A protein surface that mixes exposed hydrocarbon with carboxylate groups poses a double problem: a partner must cover the nonpolar atoms while compensating any charges it deprives of water. The site on this target, an acyl carrier protein family protein from Actinomycetes, was such a mixture, and the partner was a 70-residue helical minibinder. All structures and binding effects described here were computed, and would have to be confirmed by experiment.

Target sequence: MTSHQRDELFYDVSTLLKSVDDAFDPERIAPDAHLLSLTLGSLQLLEFLNRLEERFLISIPDEDLVVDRFSTLEKIVAYVASRQAEAGGGR

Starting binder: PSRRSRRERERLIRKLLPTLKRLRDFLLAYFEEEYRLAVEAGDEEAARTAMANILDHPQIMREVEELDAQ

Computed backbone of the complex, before any changes:
Amino acid sequence: MTSHQRDELFYDVSTLLKSVDDAFDPERIAPDAHLLSLTLGSLQLLEFLNRLEERFLISIPDEDLVVDRFSTLEKIVAYVASRQAEAGGGR
Amino acid sequence: PSRRSRRERERLIRKLLPTLKRLRDFLLAYFEEEYRLAVEAGDEEAARTAMANILDHPQIMREVEELDAQ
């Protein structure tokens, strides 16, 4: 995965997060900052996960739903990229 | 918004009902870890926010059970 592809994916994930939380400002959150510092409620978090699955055409199996995997934007982006590579195959 | 926020919350919970039932353990674990990390960092505001979500969790699940019983 190129750095341009990673930057594009990071932008897309950040945009989804803003769509469930109007107070979220991607410029104020570093990629390695814990998302746990956000004021997201449980319903917003679930909406976000649903929108991730819809936007990137992935399905998150229950075994992958561990807190550490979704604790920062860079980890979420890495996970999405990993699932897209599996779904799309090689090129 | 505040007068209709309860109906909007109920509609959202109903829409997300299968997801809420699937992810209930993940949701609680998520905010419990948030609380642990905030306490370790001395971040009182983050700790308070995490605790509020932990305490709201059984209320959300009660609402899920009530809507599911309809």
């Amino acid at each position: 995965m190129t750095s341009h592809q990673r930057d594009e994916l990071f932008y897309d994930v950040s945009t989804l997060l803003k769509s469930v939380d109007d107070a979220f400002d991607p410029e104020r959150i570093a990629p390695d900052a814990h998302l746990l510092s956000l004021t997201l409620g449980s319903l917003q978090l679930l909406e976000f996960l649903n929108r991730l699955e819809e936007r990137f055409l992935i399905s998150i199996p229950d075994e992958d739903l561990v807190v550490d995997r979704f604790s920062t934007l860079e980890k979420i982006v890495a996970y999405v990229a990993s699932r897209q590579a599996e779904a799309g195959g090689g090129r | 918004p505040s007068r209709r926020s309860r109906r909007e919350r109920e509609r959202l919970i109903r829409k997300l009902l299968p997801t809420l039932k699937r992810l209930r353990d993940f949701l609680l674990a998520y905010f419990e870890e948030e609380y642990r990390l905030a306490v370790e960092a001395g971040d009182e505001e983050a700790a308070r926010t995490a605790m509020a979500n932990i305490l709201d969790h059984p209320q959300i699940m009660r609402e899920v059970e009530e809507l599911d019983a309809q």

In the starting model, the binder's first helix laid aliphatic side chains over target Leu43 and Leu46 and aromatic rings against target Val67, while its second helix touched target Thr39. Each design was compared with the current lead, and its replacements were kept only if it ranked higher.

The first design changed Arg9 to Gly and Tyr30 to Lys, and ranked lower. Arg9 had only grazed target Leu43, whereas Tyr30 had rested against target Leu36, Leu45 and Val67. Losing the ring may have mattered, as may glycine's tendency to loosen helices, but the variant could not be placed reliably.

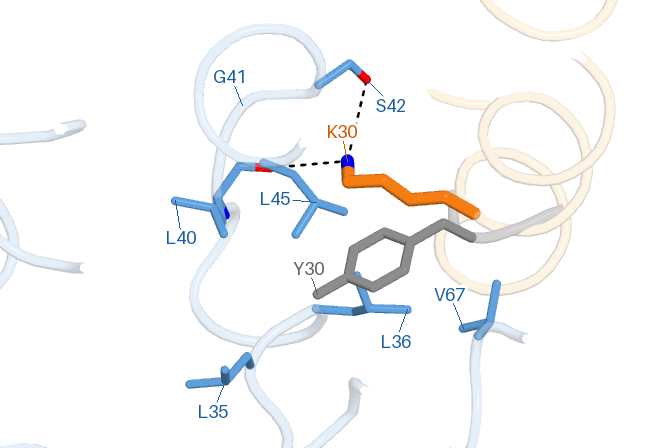
Tyr30 to Lys near target Leu36, Leu45 and Val67, with the old side chain gray, the new one orange and target residues blue. Here and below, any dashes link polar atoms that lie close in one sampled model; the discussion ignores those that don't recur across predictions.

Changing Phe26 to Lys gave a far better predicted binder. The ring had lain against target Leu49, Leu65, Val66, Val67 and Phe70; the lysine lay against target Asp62, which binder Leu23 now also reached. No salt bridge was modelled for Lys26, but a positive charge plausibly suited this acidic edge. This design became the current lead.

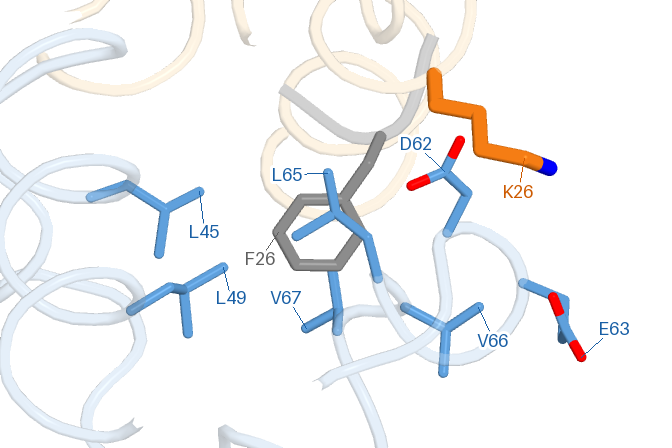
Phe26 to Lys, with target Leu49, Asp62 and Leu65.

With Leu27 to Ile and Tyr30 to Phe, predicted binding was essentially unchanged. Ile27 kept contact with target Leu46 but lost Ser42. Phe30 retained the tyrosine's target partners, Leu45, Leu65, Val66 and Val67, and added Phe70, suggesting that the hydroxyl was dispensable.

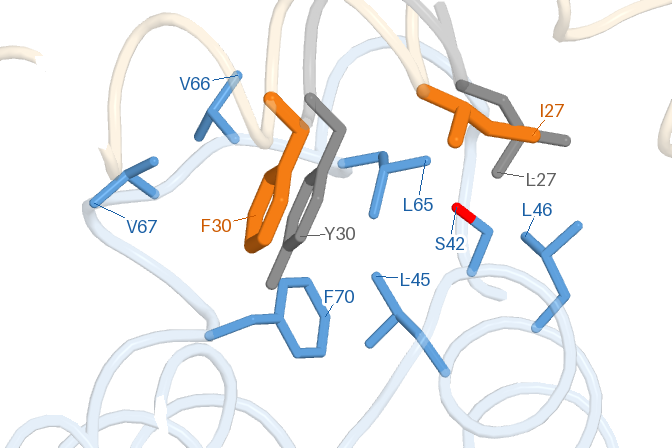
Leu27 to Ile and Tyr30 to Phe, with target Leu46, Val67 and Phe70.

Replacement of Lys15, to Gln, left the ranking about level. A salt bridge to target Glu47 disappeared with no lasting contact in its place, so that ion pair apparently contributed little.

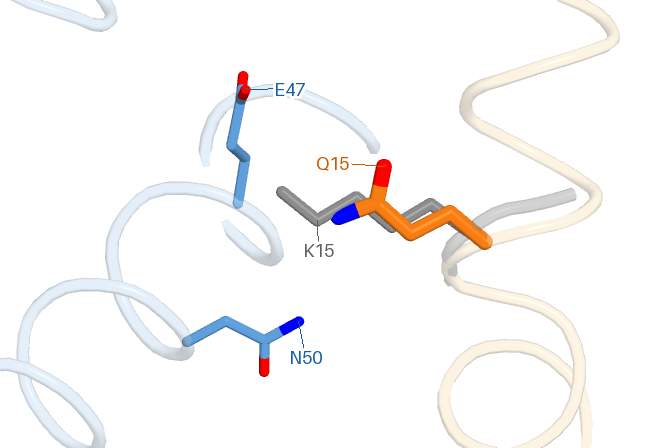
Lys15 to Gln beside target Glu47 and Asn50.

Lys26 to Tyr scored far below the current lead. The side chain left target Asp62 for Leu65, Val66 and Val67, much where phenylalanine had been. Both rings thus fared much worse than lysine, consistent with charge complementarity mattering more here than nonpolar contact.

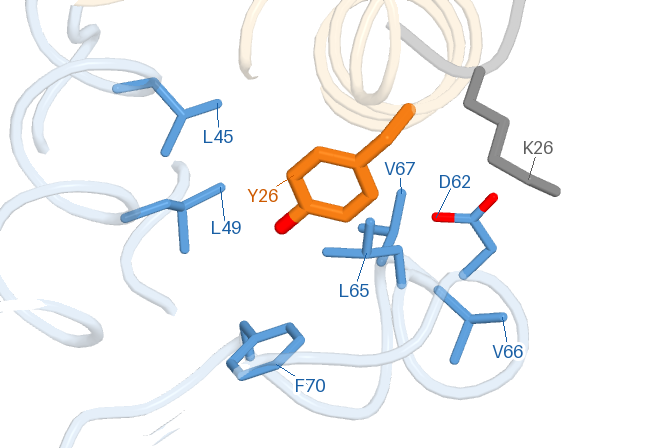
Lys26 to Tyr, with target Asp62, Leu65, Val66 and Val67.

A design combining Leu16 to Gly with Phe31 to Glu ranked alongside the current lead. Glycine gave up contact with target Leu43 and Leu46, while glutamate exchanged the ring's packing against target Ser42 and Leu45 for a hydrogen bond to the Ser42 backbone. Either both changes were minor or they offset each other.

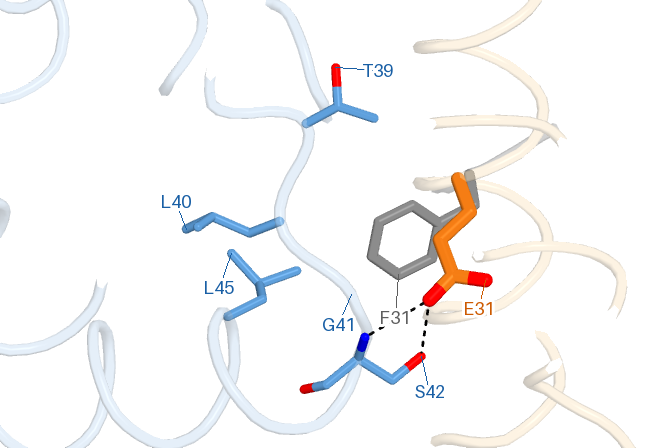
Phe31 to Glu near target Ser42 and Leu45.

Leu16 to Phe was predicted to stabilize the complex. This first-helix side chain kept target Leu46, released Leu43 and reached Glu47 and Asn50, perhaps because a broad ring covered that stretch of helix more effectively. Phe16 joined Lys26 in the current lead.

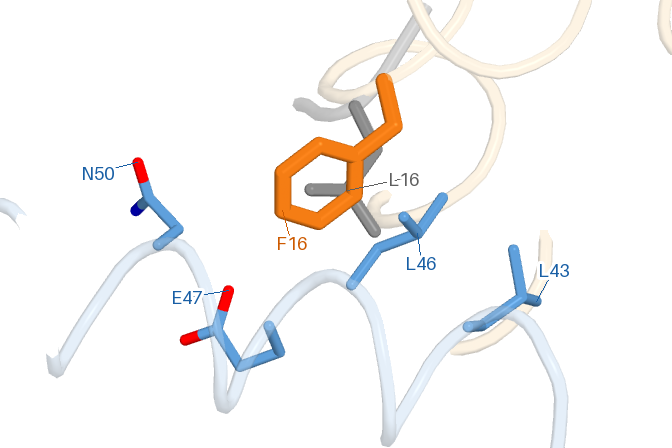
Leu16 to Phe, with target Leu43, Leu46, Glu47 and Asn50.

Taking Phe16 to His made no appreciable difference to predicted binding. The imidazole still touched target Leu46 and Asn50, and formed a hydrogen bond with Glu47. A polar ring appeared to serve about as well as a nonpolar one.

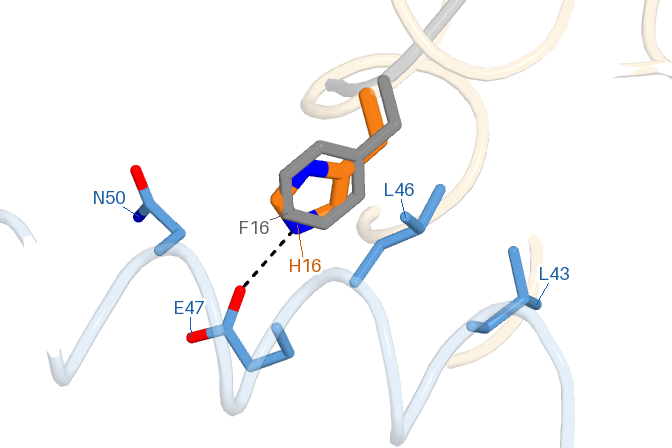
Phe16 to His, with target Leu46, Glu47 and Asn50.

Arg4 to Leu scored about the same as the current lead. In the binder's N-terminal loop, arginine had lacked a steady partner, and leucine reached target Leu43. That added contact did not by itself move the ranking.

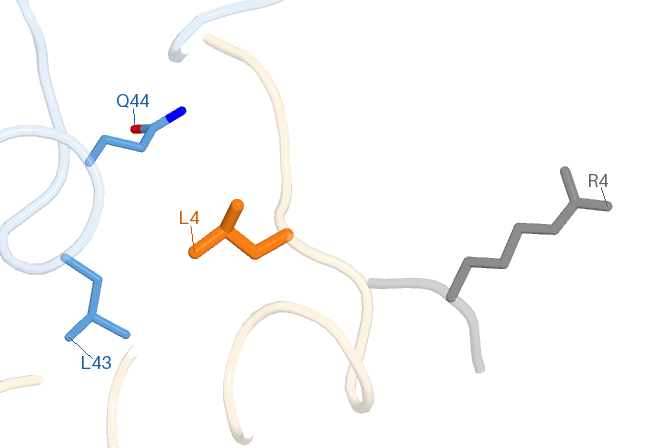
Arg4 to Leu near target Leu43 and Gln44, with the old binder laid onto the new pose.

In the second helix, Thr49 to Ser left predicted binding unchanged. Threonine had sat against target Thr39, whereas serine only brushed Leu38 and Thr39, so the missing methyl group seemed unimportant.

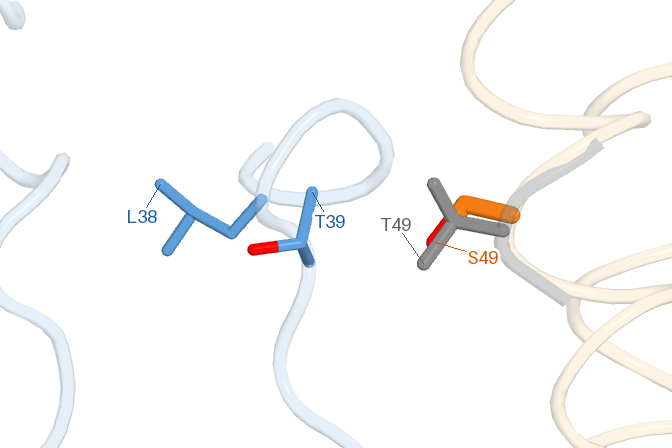
Thr49 to Ser beside target Leu38 and Thr39.

Thr49 to Tyr ranked neither higher nor lower. The ring traded target Thr39 for a glancing contact with Ser37. Tolerance of both small and large side chains suggested a peripheral position.

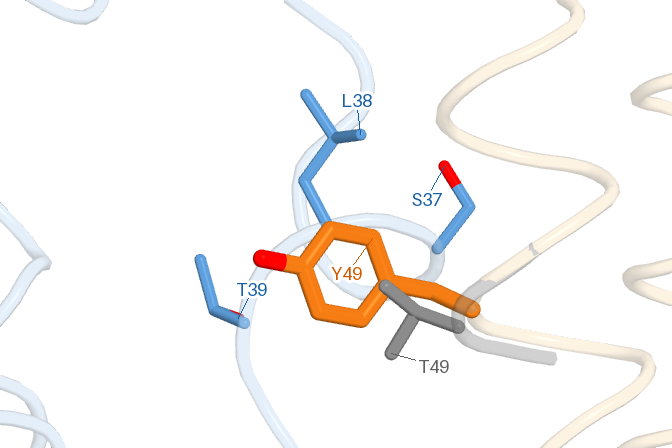
Thr49 to Tyr, with target Ser37, Leu38 and Thr39.

Changing Arg9 to Lys, early in the first helix, produced an equivalent predicted binder. Lysine preserved the charge and made fuller contact with target Leu43, while binder Phe31 lost touch with target Thr39 and Leu40.

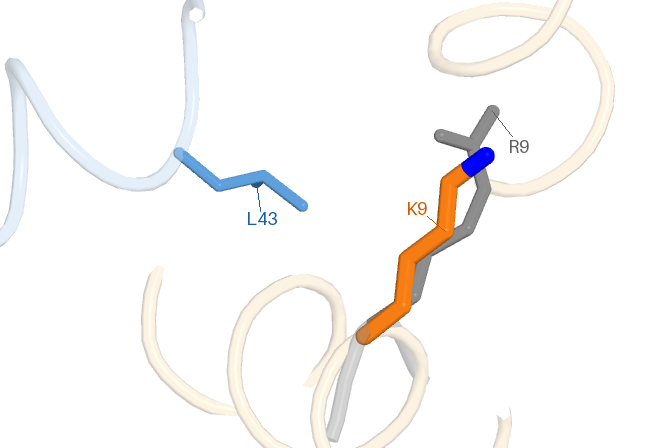
Arg9 to Lys beside target Leu43.

Together, Leu23 to His and Ala46 to Phe were predicted to destabilize the complex greatly. His23 stayed against target Asp62 and added a hydrogen bond to it; Phe46, in the second helix, kept target Leu36 and added His34. These contacts did not explain the decline, and neither replacement was tested alone.

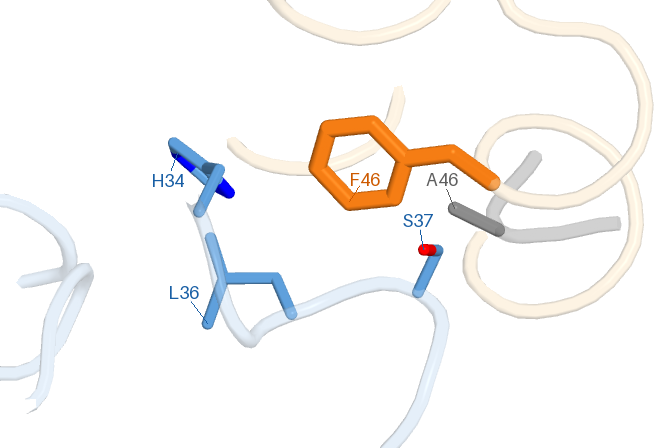
Ala46 to Phe, with target His34, Leu36 and Ser37.

Leu12 to Met scored level with the current lead. Methionine maintained the first helix's contact with target Leu43 and extended to Glu47, apparently doing the same nonpolar job as leucine.

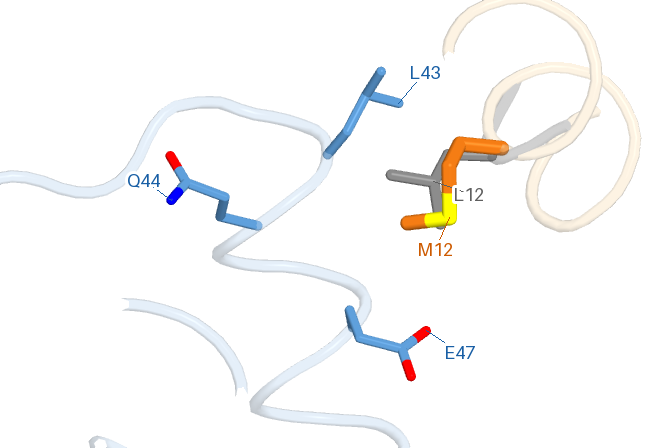
Leu12 to Met near target Leu43 and Glu47.

When Arg4 to Leu was paired with Phe31 to Gln, predicted binding improved. Leu4 met target Leu43 and Gln44. Where Phe31 had covered target Thr39 through Ser42, glutamine formed a hydrogen bond to the target backbone at Leu40, and binder Leu27 regained target Ser42. Since Leu4 alone had been neutral, the gain probably required Gln31, independently or in concert with it; an amide is a natural partner for a loop's exposed peptide groups. Both replacements entered the current lead.

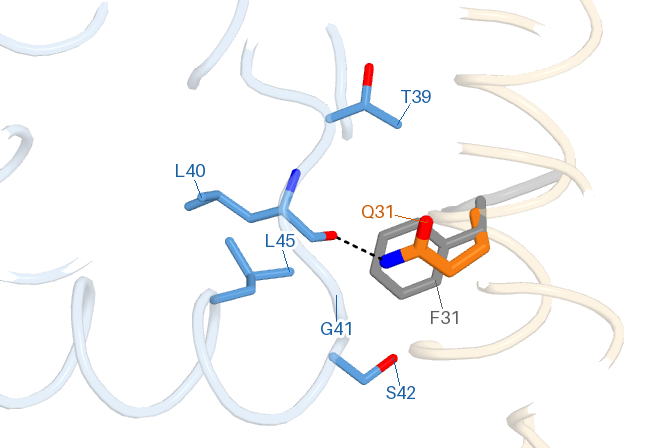
Phe31 to Gln, with target Thr39, Leu40, Gly41 and Ser42.

Tyr30 to Arg with Asn53 to Ser made a far poorer predicted binder. Tyr30 had occupied the target patch of Leu45, Leu65, Val66 and Val67, and Asn53 had made hydrogen bonds from the second helix to the target backbone at Thr39 and Leu40. No dependable arrangement emerged for the variant. A charge facing hydrocarbon, a shortened hydrogen-bonding side chain, or both could have been responsible.

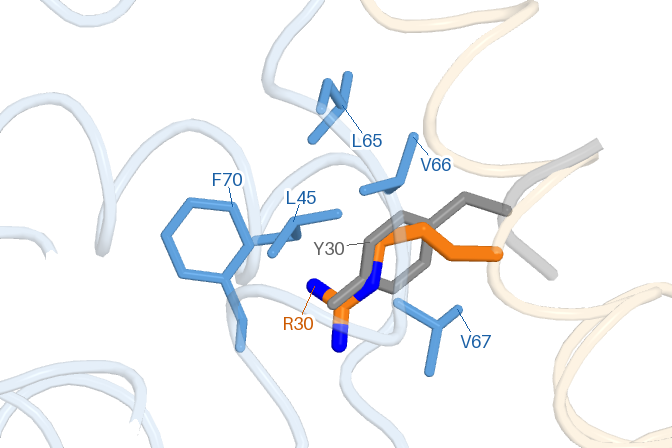
Tyr30 to Arg near target Leu45, Leu65 and Val67, with the variant laid onto the earlier design's pose.

Leu23 to Val with Ile60 to Ser reduced predicted binding. Val23 kept target Asp62 and added Leu65, but Ser60, in the second helix, scarcely reached target Leu43, which isoleucine had covered. Lost nonpolar contact and valine's weaker helix preference were both possible causes.

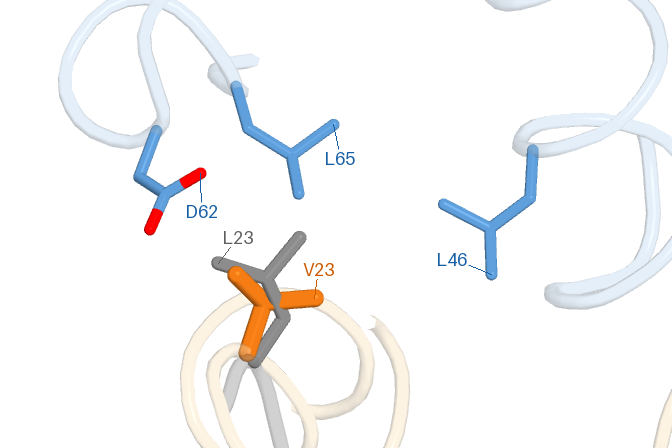
Leu23 to Val, with target Leu46, Asp62 and Leu65.

The best design overall carried Arg4 to Leu, Leu16 to Phe, Phe26 to Lys and Phe31 to Gln. It ranked far above the start, and its interface was predicted with confidence.

Final binder: PSRLSRRERERLIRKFLPTLKRLRDKLLAYQEEEYRLAVEAGDEEAARTAMANILDHPQIMREVEELDAQ

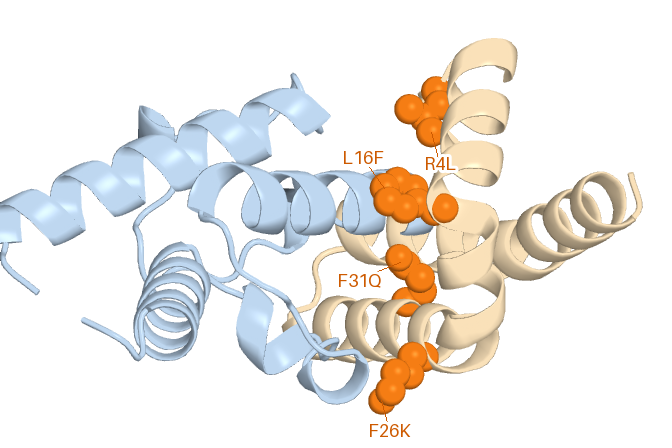
The final complex, with the target pale blue, the binder pale orange and side chains that differ from the start as orange spheres.

The predictions favored a binder matched to each part of the site. The clearest preferences were for lysine at binder position 26, beside target Asp62, and a ring, Phe or His, at position 16, over target Leu46, Glu47 and Asn50. Glutamine at position 31, bonded to the target's loop backbone, was favored in company with leucine at position 4. The leading models also kept an aromatic ring at position 30 against the target's leucine and valine patch, aliphatic side chains around target Leu43 and Leu46, and binder Asn53 against the loop. Binder positions 9, 12, 15 and 49 tolerated the replacements tried. The predictions argued against aromatic residues at position 26 and, less certainly because the evidence came from paired replacements, against a positive charge at position 30, giving up Leu23, enlarging Ala46, or shortening Asn53 or Ile60.